# Mutating a nanobody against a Frankia helix-turn-helix domain

Target, a helix-turn-helix domain from Frankia: MADVDVVEAVPGDLVPRAAIPDRWPVITARMARRLTSERRIPSWTVGRRVFVSAGDVESWLAACRRPAA

Starting nanobody (VHH): QVQLVESGGGLVQAGDSLTLSCAASGRIDSSYAFGWFRQHPGKEREFVASIYWAIDYTYYADSVKGRFTISRDDVKNMVYLQMNSLKPEDTAVYYCAASNDDGSPSRAENYEYWGQGTQVTVSS

This is the structural model for those sequences.
Amino acid sequence: MADVDVVEAVPGDLVPRAAIPDRWPVITARMARRLTSERRIPSWTVGRRVFVSAGDVESWLAACRRPAA
Amino acid sequence: QVQLVESGGGLVQAGDSLTLSCAASGRIDSSYAFGWFRQHPGKEREFVASIYWAIDYTYYADSVKGRFTISRDDVKNMVYLQMNSLKPEDTAVYYCAASNDDGSPSRAENYEYWGQGTQVTVSS
């Protein structure tokens, strides 16, 4: 029987919040801070630094898409 | 309360490789990011590369992508810059910098601690 007591793993694709505008220029630094402070995407904090999963940023951007009629 | 000491600079020929080292000491924890910057004669410092201590995240200036590699040794508190395929335009004083602030890693003004620099000279 597989052990299901898995500690929630830190994602392997973490990106510093401060680097988000470099990787996704459509997201400003202000918006990146809002994404985490308003808990629109999960985040991890180490000291004063905030990190996010690149996959979660991509999913948030995908959710912003409005299909054409 | 962080001190940074660069080493490994020198005179090399175009096409050579060189590794710079940055020894970090003082109150360092996983919240720090480290960067390499360089200053050409008569110019402002320009970003070269950065590395985060808490995660495996690196970022490079376009002018050095594919030629330079930043790395770290958590046990020795060392940051390295492996420079391959050196060109005369890479001639500069190279500075190691550190910050525990949540600012962009590519901007010099976001770094609080700086080393004194090490000269790299690439002759043709």

The site on the target ran from a strand (Leu14, Val15, Pro16) into a helical stretch (Arg17 to Arg23), and included the strand and loop residues from Val46 to Phe51. It mixed nonpolar side chains with several arginines and the acidic Asp22.

All structures were predicted, and each effect came from comparing modelled interfaces, with nothing measured. Numbering is sequential along each chain, without an antibody scheme, and every mutation was in the binder. The starting design could not be placed reliably on the target.

## Ala54 to Phe and Ser99 to Trp

The first candidate put large aromatics at Ala54 in CDR2 and Ser99 in CDR3, neither of which had known contacts. Checked in silico, the pair looked like a wash. The binder still had no dependable placement, and the starting design was kept.

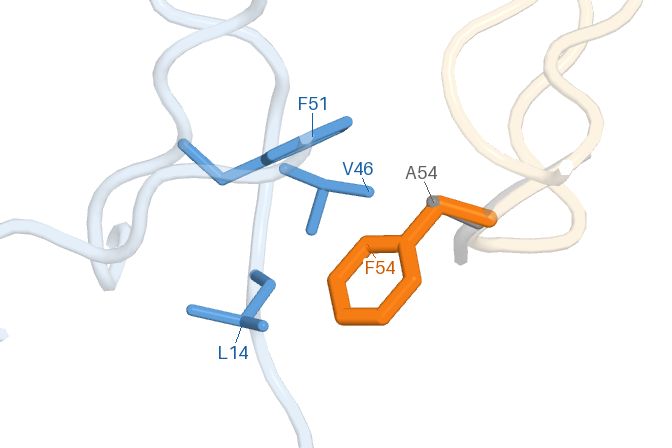
Ala54 to Phe near target Leu14, Val46 and Phe51, with the old side chain gray, the new one orange and target residues blue. In every panel, a dashed line is a polar contact in that particular model; only those that persist from model to model count as bonds in the text.

## Tyr52 to Phe and Ser104 to Val

Tyr52 in CDR2 and Ser104 in CDR3, also without known contacts, became Phe and Val. The mutations appeared to improve predicted binding greatly, and this became the best design so far. A defined complex emerged, with Phe52 against target Pro16, Ala18, Ala19 and Arg49, and Val104 against target Pro21. Each mutation removed a hydroxyl, which probably suited this largely nonpolar patch, though their shares could not be separated.

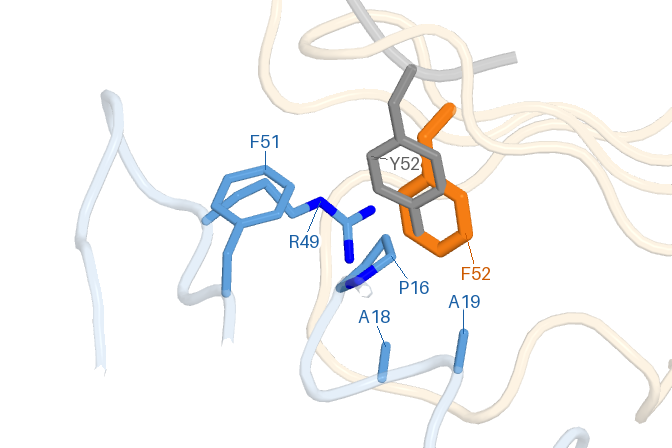
Tyr52 to Phe among target Pro16, Ala18, Ala19, Arg49 and Phe51.

## Pro105 to Tyr and Ser106 to Tyr

Both CDR3 residues became Tyr. Pro105 had rested on target Ala18 and Ala19, while Ser106 had hydrogen-bonded to target Asp22 through backbone and side chain. For this binder, the pair was predicted to hinder binding severely. The model no longer settled on a complex, perhaps because bulky rings could not fit where the loop lay close to the helix.

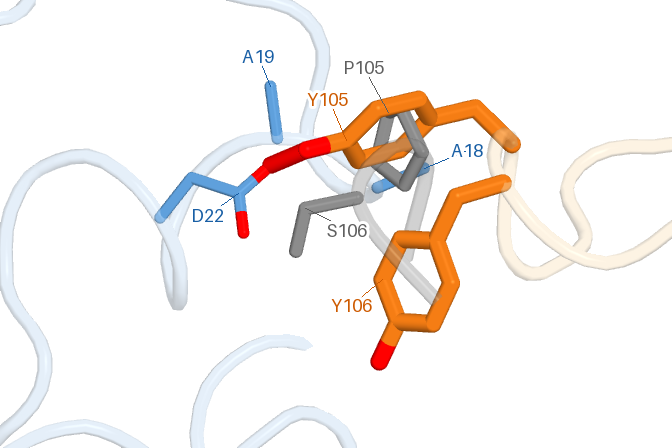
Pro105 to Tyr and Ser106 to Tyr beside target Ala18, Ala19 and Asp22.

## Tyr57 to Gln

A single change was made in CDR2: Tyr57, which lay against target Val15, Pro16 and Ala19, became Gln. The computed outcome was a steep decline, with no reliable placement. A flexible, polar amide was probably a poor substitute for a broad ring on these nonpolar residues.

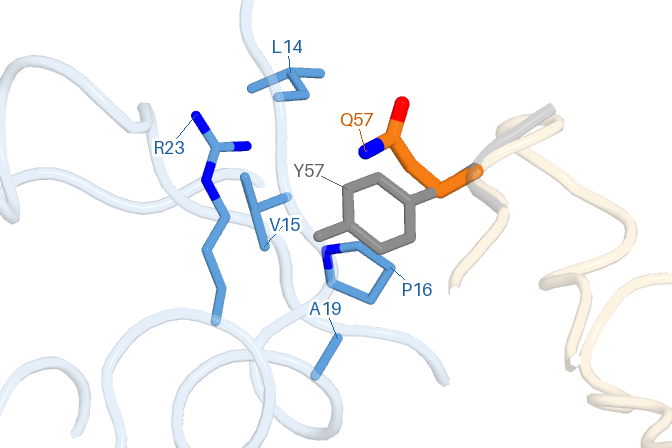
Tyr57 to Gln, laid onto the earlier pose, near target Val15, Pro16 and Ala19.

## Ser106 to Tyr

Ser106, the hydrogen-bonding partner of target Asp22, became Tyr on its own. Under this mutation, predicted affinity moved downward. Tyr106 touched and hydrogen-bonded to Asp22, but the backbone bond was gone. Binder Phe52 left target Ala18 and Ala19, and binder Tyr59 lost its bond to the Asp22 backbone, despite new contacts with target Val15, Val46 and Phe51. The ring seemed to have shifted the binder. The milder loss here suggested that Tyr105 had added to the earlier damage.

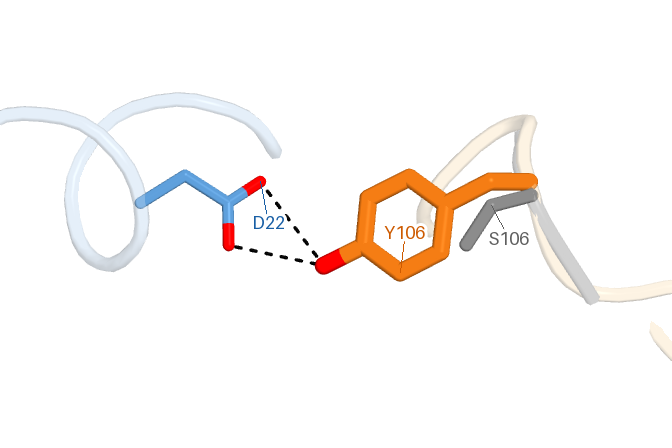
Ser106 to Tyr at target Asp22, with the old binder laid onto the new pose.

## Tyr59 to Ile and Asp102 to Phe

Tyr59 in CDR2, which touched target Asp22 and bonded to its backbone, became Ile. Asp102 in CDR3, salt-bridged to target Arg17, became Phe. Checked in silico, this looked like a major downgrade, leaving no trustworthy complex. Removing an acid from among arginines was a plausible cause, as was losing the ring at 59.

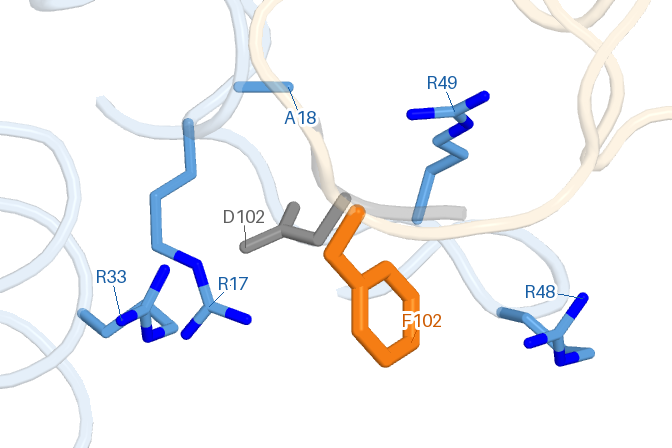
Asp102 to Phe near target Arg17, Arg33, Arg48 and Arg49.

## Ile55 to Val and Ser106 to Arg

Ile55 in CDR2, nestled against target Leu14, Pro16 and Phe51, became Val, and Ser106 at target Asp22 became Arg. The pair appeared to impair predicted binding badly, and the placement became uncertain. Val may have underfilled the nonpolar patch, while Arg, although opposite in charge to Asp22, may have been too long.

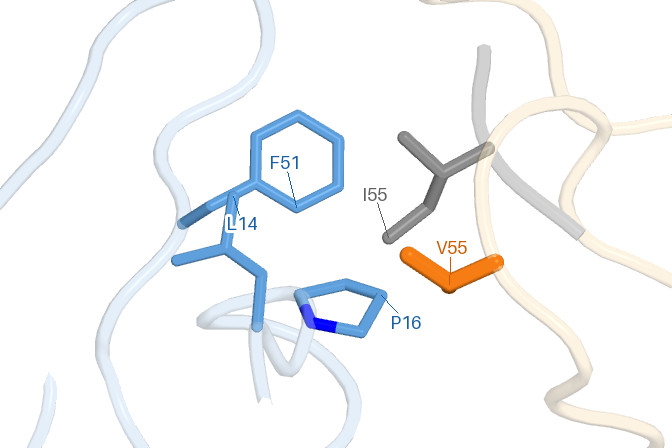
Ile55 to Val against target Leu14, Pro16 and Phe51.

## Asn100 to Asp and Ser106 to Arg

Asn100 in CDR3, which only grazed target Arg48 and Arg49, became Asp, while Arg again replaced Ser106 at target Asp22. For this binder, the combination was predicted to hinder binding strongly. No reliable complex formed, although both new charges looked complementary. Suspicion fell on Arg106, shared with the previous candidate but never tested alone.

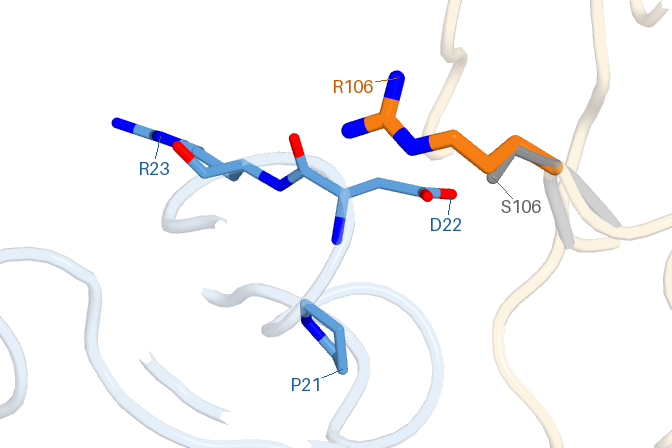
Ser106 to Arg, laid onto the earlier pose, near target Pro21, Asp22 and Arg23.

## Asn100 to Asp and Val104 to Ser

Asn100, at the fringe of target Arg48 and Arg49, again became Asp, and Val104, on target Pro21, reverted to Ser. The modelled outcome was a decline. Asp100 and binder Asp29 formed salt bridges with target Arg48, and Ser104 bonded to target Asp22. However, position 104 left Pro21, binder Phe52 left target Ala19, and Ser106 lost its backbone bond to Asp22. The new polar contacts apparently did not make up for a looser fit along the helix.

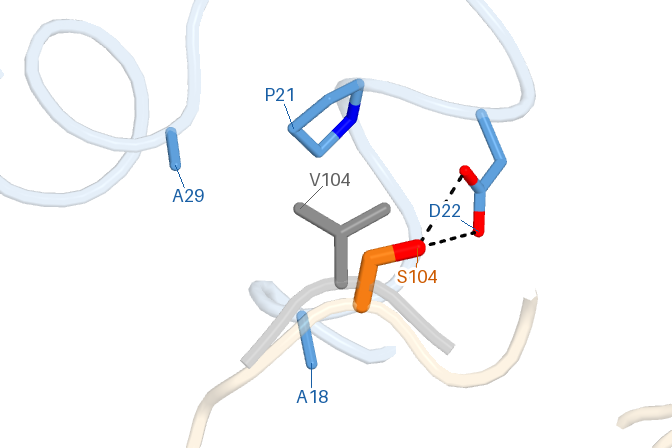
Val104 to Ser near target Ala18, Pro21, Asp22 and Ala29.

## Ser31 to Asn and Ser106 to Asn

Ser31 in CDR1, whose backbone bonded to target Arg49, and Ser106, bonded to target Asp22, both became Asn. Under these mutations, predicted affinity fell sharply. The binder had no dependable placement, and this candidate alone could not show which amide was responsible.

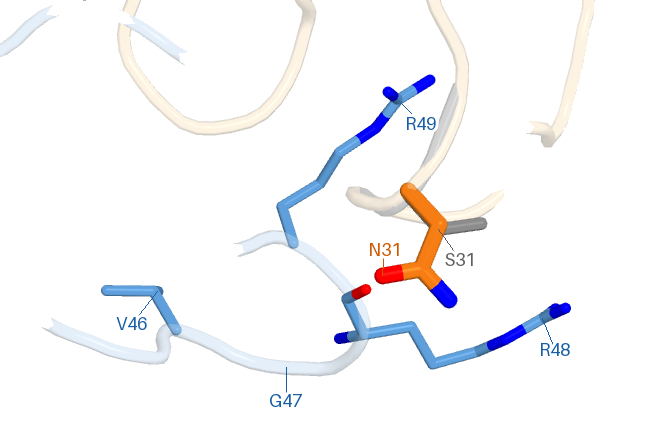
Ser31 to Asn, laid onto the earlier pose, beside target Val46 to Arg49.

## Ser31 to Asn

Ser31, with its backbone bond to target Arg49, became Asn alone. Checked in silico, this looked like an upgrade, and it became the best design so far. Asn31 kept that bond, leaned on target Arg48 and hydrogen-bonded to the Arg48 backbone. The backbone of binder Asn100 also gained a bond to Arg48. The longer side chain probably reached a loop that Ser could not. This also implicated Asn106 in the previous loss.

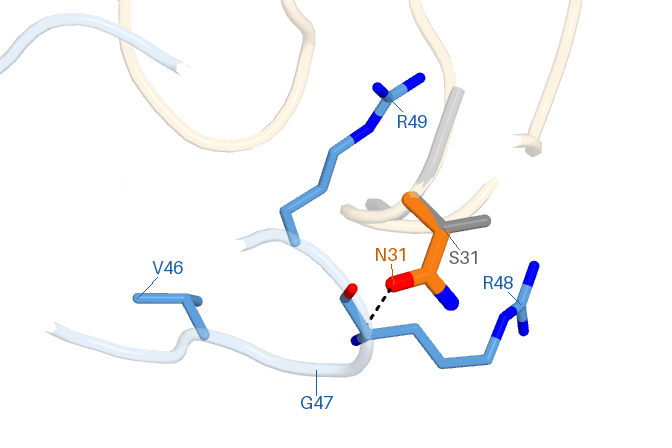
Ser31 to Asn beside target Val46, Gly47, Arg48 and Arg49.

## Tyr57 to Leu and Ser106 to Ile

Tyr57, covering target Val15, Pro16 and Ala19, became Leu, and Ser106 at target Asp22 became Ile. The pair appeared to weaken predicted binding greatly, leaving no reliable complex. Leu lacked the breadth of the ring and Ile had no hydroxyl to offer Asp22, so either could have been responsible.

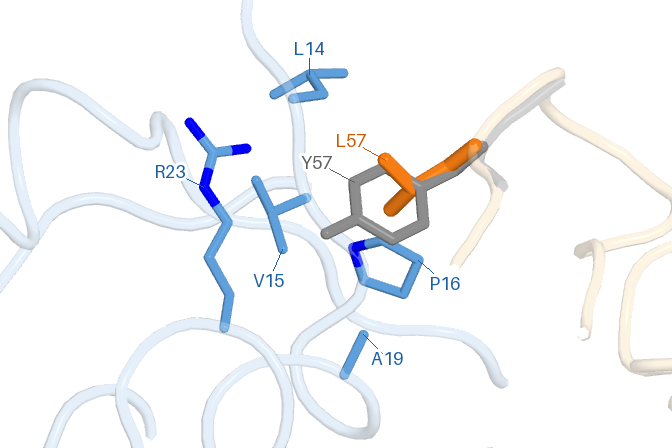
Tyr57 to Leu, laid onto the earlier pose, near target Val15, Pro16 and Ala19.

## Ala33 to Val and Tyr59 to Phe

Ala33 in CDR1, which just brushed target Arg49, became Val. Tyr59, which touched target Asp22 and bonded to its backbone, became Phe. For this binder, the pair was predicted to help binding, and it became the best design so far. Val33 remained marginal to Arg49, and Phe59 stayed against Asp22 without the hydrogen bond. The hydroxyl thus seemed dispensable, but the contacts did not explain the gain.

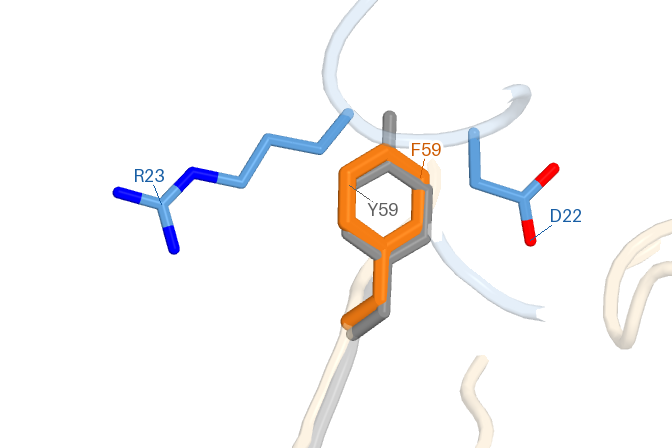
Tyr59 to Phe beside target Asp22 and Arg23.

## Gly103 to Asp and Val104 to Gly

Neighboring CDR3 residues were changed: Gly103, in faint contact with target Ala18, became Asp, and Val104, on target Pro21, became Gly. The computed outcome was a large decline, with no settled placement. Gly104 had no side chain to cover Pro21, and Asp103 may have strained a turn that relied on glycine's flexibility.

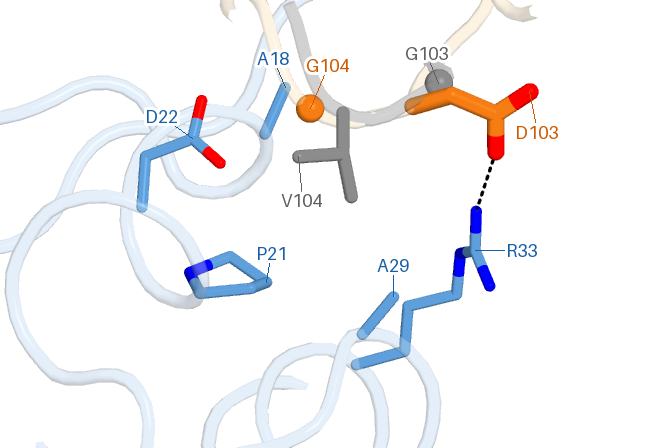
Gly103 to Asp and Val104 to Gly near target Ala18, Pro21, Asp22, Ala29 and Arg33.

## Ala54 to Trp and Asp101 to Glu

Ala54, which hardly reached target Phe51, became Trp, and Asp101 in CDR3, whose backbone bonded to target Arg49, became Glu. Under these mutations, predicted affinity dropped. Trp54 lay against target Val46 and Phe51, and Glu101 kept the backbone bond, so the contacts left the loss unexplained.

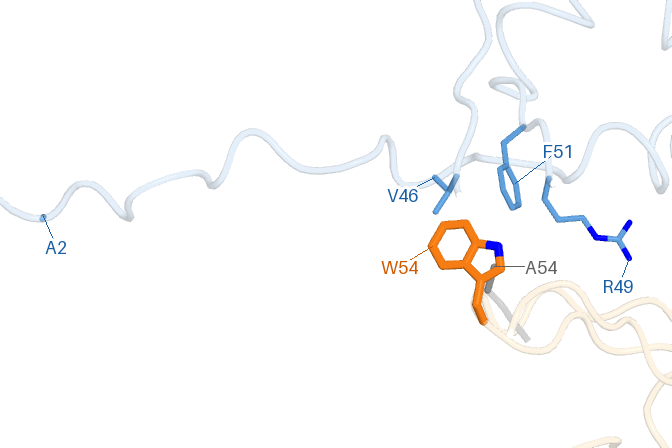
Ala54 to Trp near target Ala2, Val46, Arg49 and Phe51.

## Ser106 to Ala

Ser106 became Ala, removing only the hydroxyl that bonded to target Asp22. Checked in silico, this looked like a large downgrade. The backbone bond to Asp22 survived, but the side-chain bond was gone, and binder Ile55 lost touch with target Pro16. Together with the larger replacements, this suggested that position 106 needed both small size and a hydroxyl.

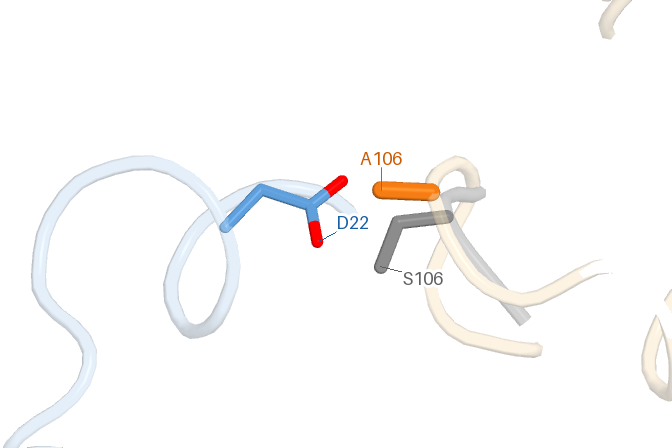
Ser106 to Ala at target Asp22.

## Ser30 to Leu and Asp101 to Ser

Ser30 in CDR1, at the edge of target Arg49, became Leu, and Asp101, bonded to Arg49 through its backbone, became Ser. The pair appeared to have essentially no effect on predicted binding and was not carried forward. Leu30 reached target Val46 and Ser101 kept the backbone bond, but binder Asp102 lost a salt bridge with Arg49. Gain and loss may have cancelled.

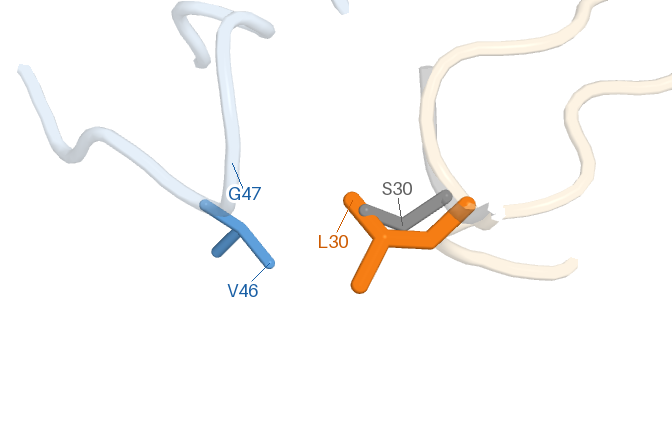
Ser30 to Leu beside target Val46 and Gly47.

## The best design and what the target favored

The best design overall carried Ser31 to Asn, Ala33 to Val, Tyr52 to Phe, Tyr59 to Phe and Ser104 to Val. Its predicted binding was far better than that of the start, although the modelled interface was only moderately confident.

Final sequence: QVQLVESGGGLVQAGDSLTLSCAASGRIDSNYVFGWFRQHPGKEREFVASIFWAIDYTFYADSVKGRFTISRDDVKNMVYLQMNSLKPEDTAVYYCAASNDDGVPSRAENYEYWGQGTQVTVSS

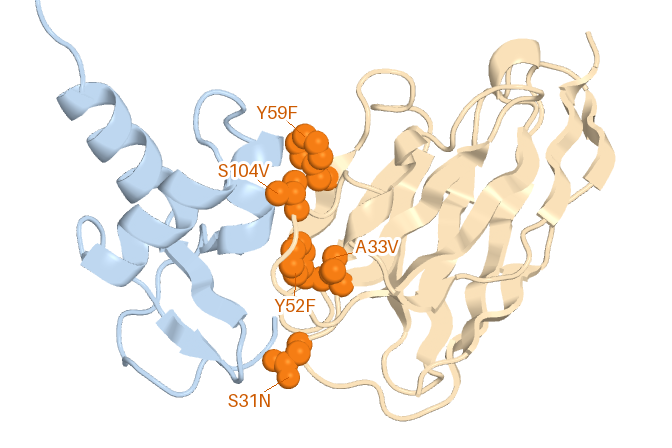
The whole final complex, with the target pale blue, the binder pale orange and the side chains that differ from the start as orange spheres.

The predictions favored nonpolar cover over the target's Leu14 to Pro21 stretch and Phe51. Binder Phe52, Ile55 and Tyr57 supplied it from CDR2, and Val104 and Pro105 from CDR3, with aromatic rings favored at 52 and 57. At target Asp22, they favored a ring at binder position 59 and, most clearly, the small hydroxyl side chain of Ser106. Along the target's arginines, they favored an amide at 31 for Arg48, backbone hydrogen bonds from positions 31, 100 and 101, and an acid at 102 for Arg17 and Arg49.

The predictions argued against replacing Ser106, swapping the ring at 57 for a polar chain, or crowding 105. Candidates that trimmed 55 or 104 or removed the acid at 102 also fared poorly, though always alongside another mutation. Added bulk or new salt bridges brought no predicted benefit when they came at the expense of the close fit along the target helix.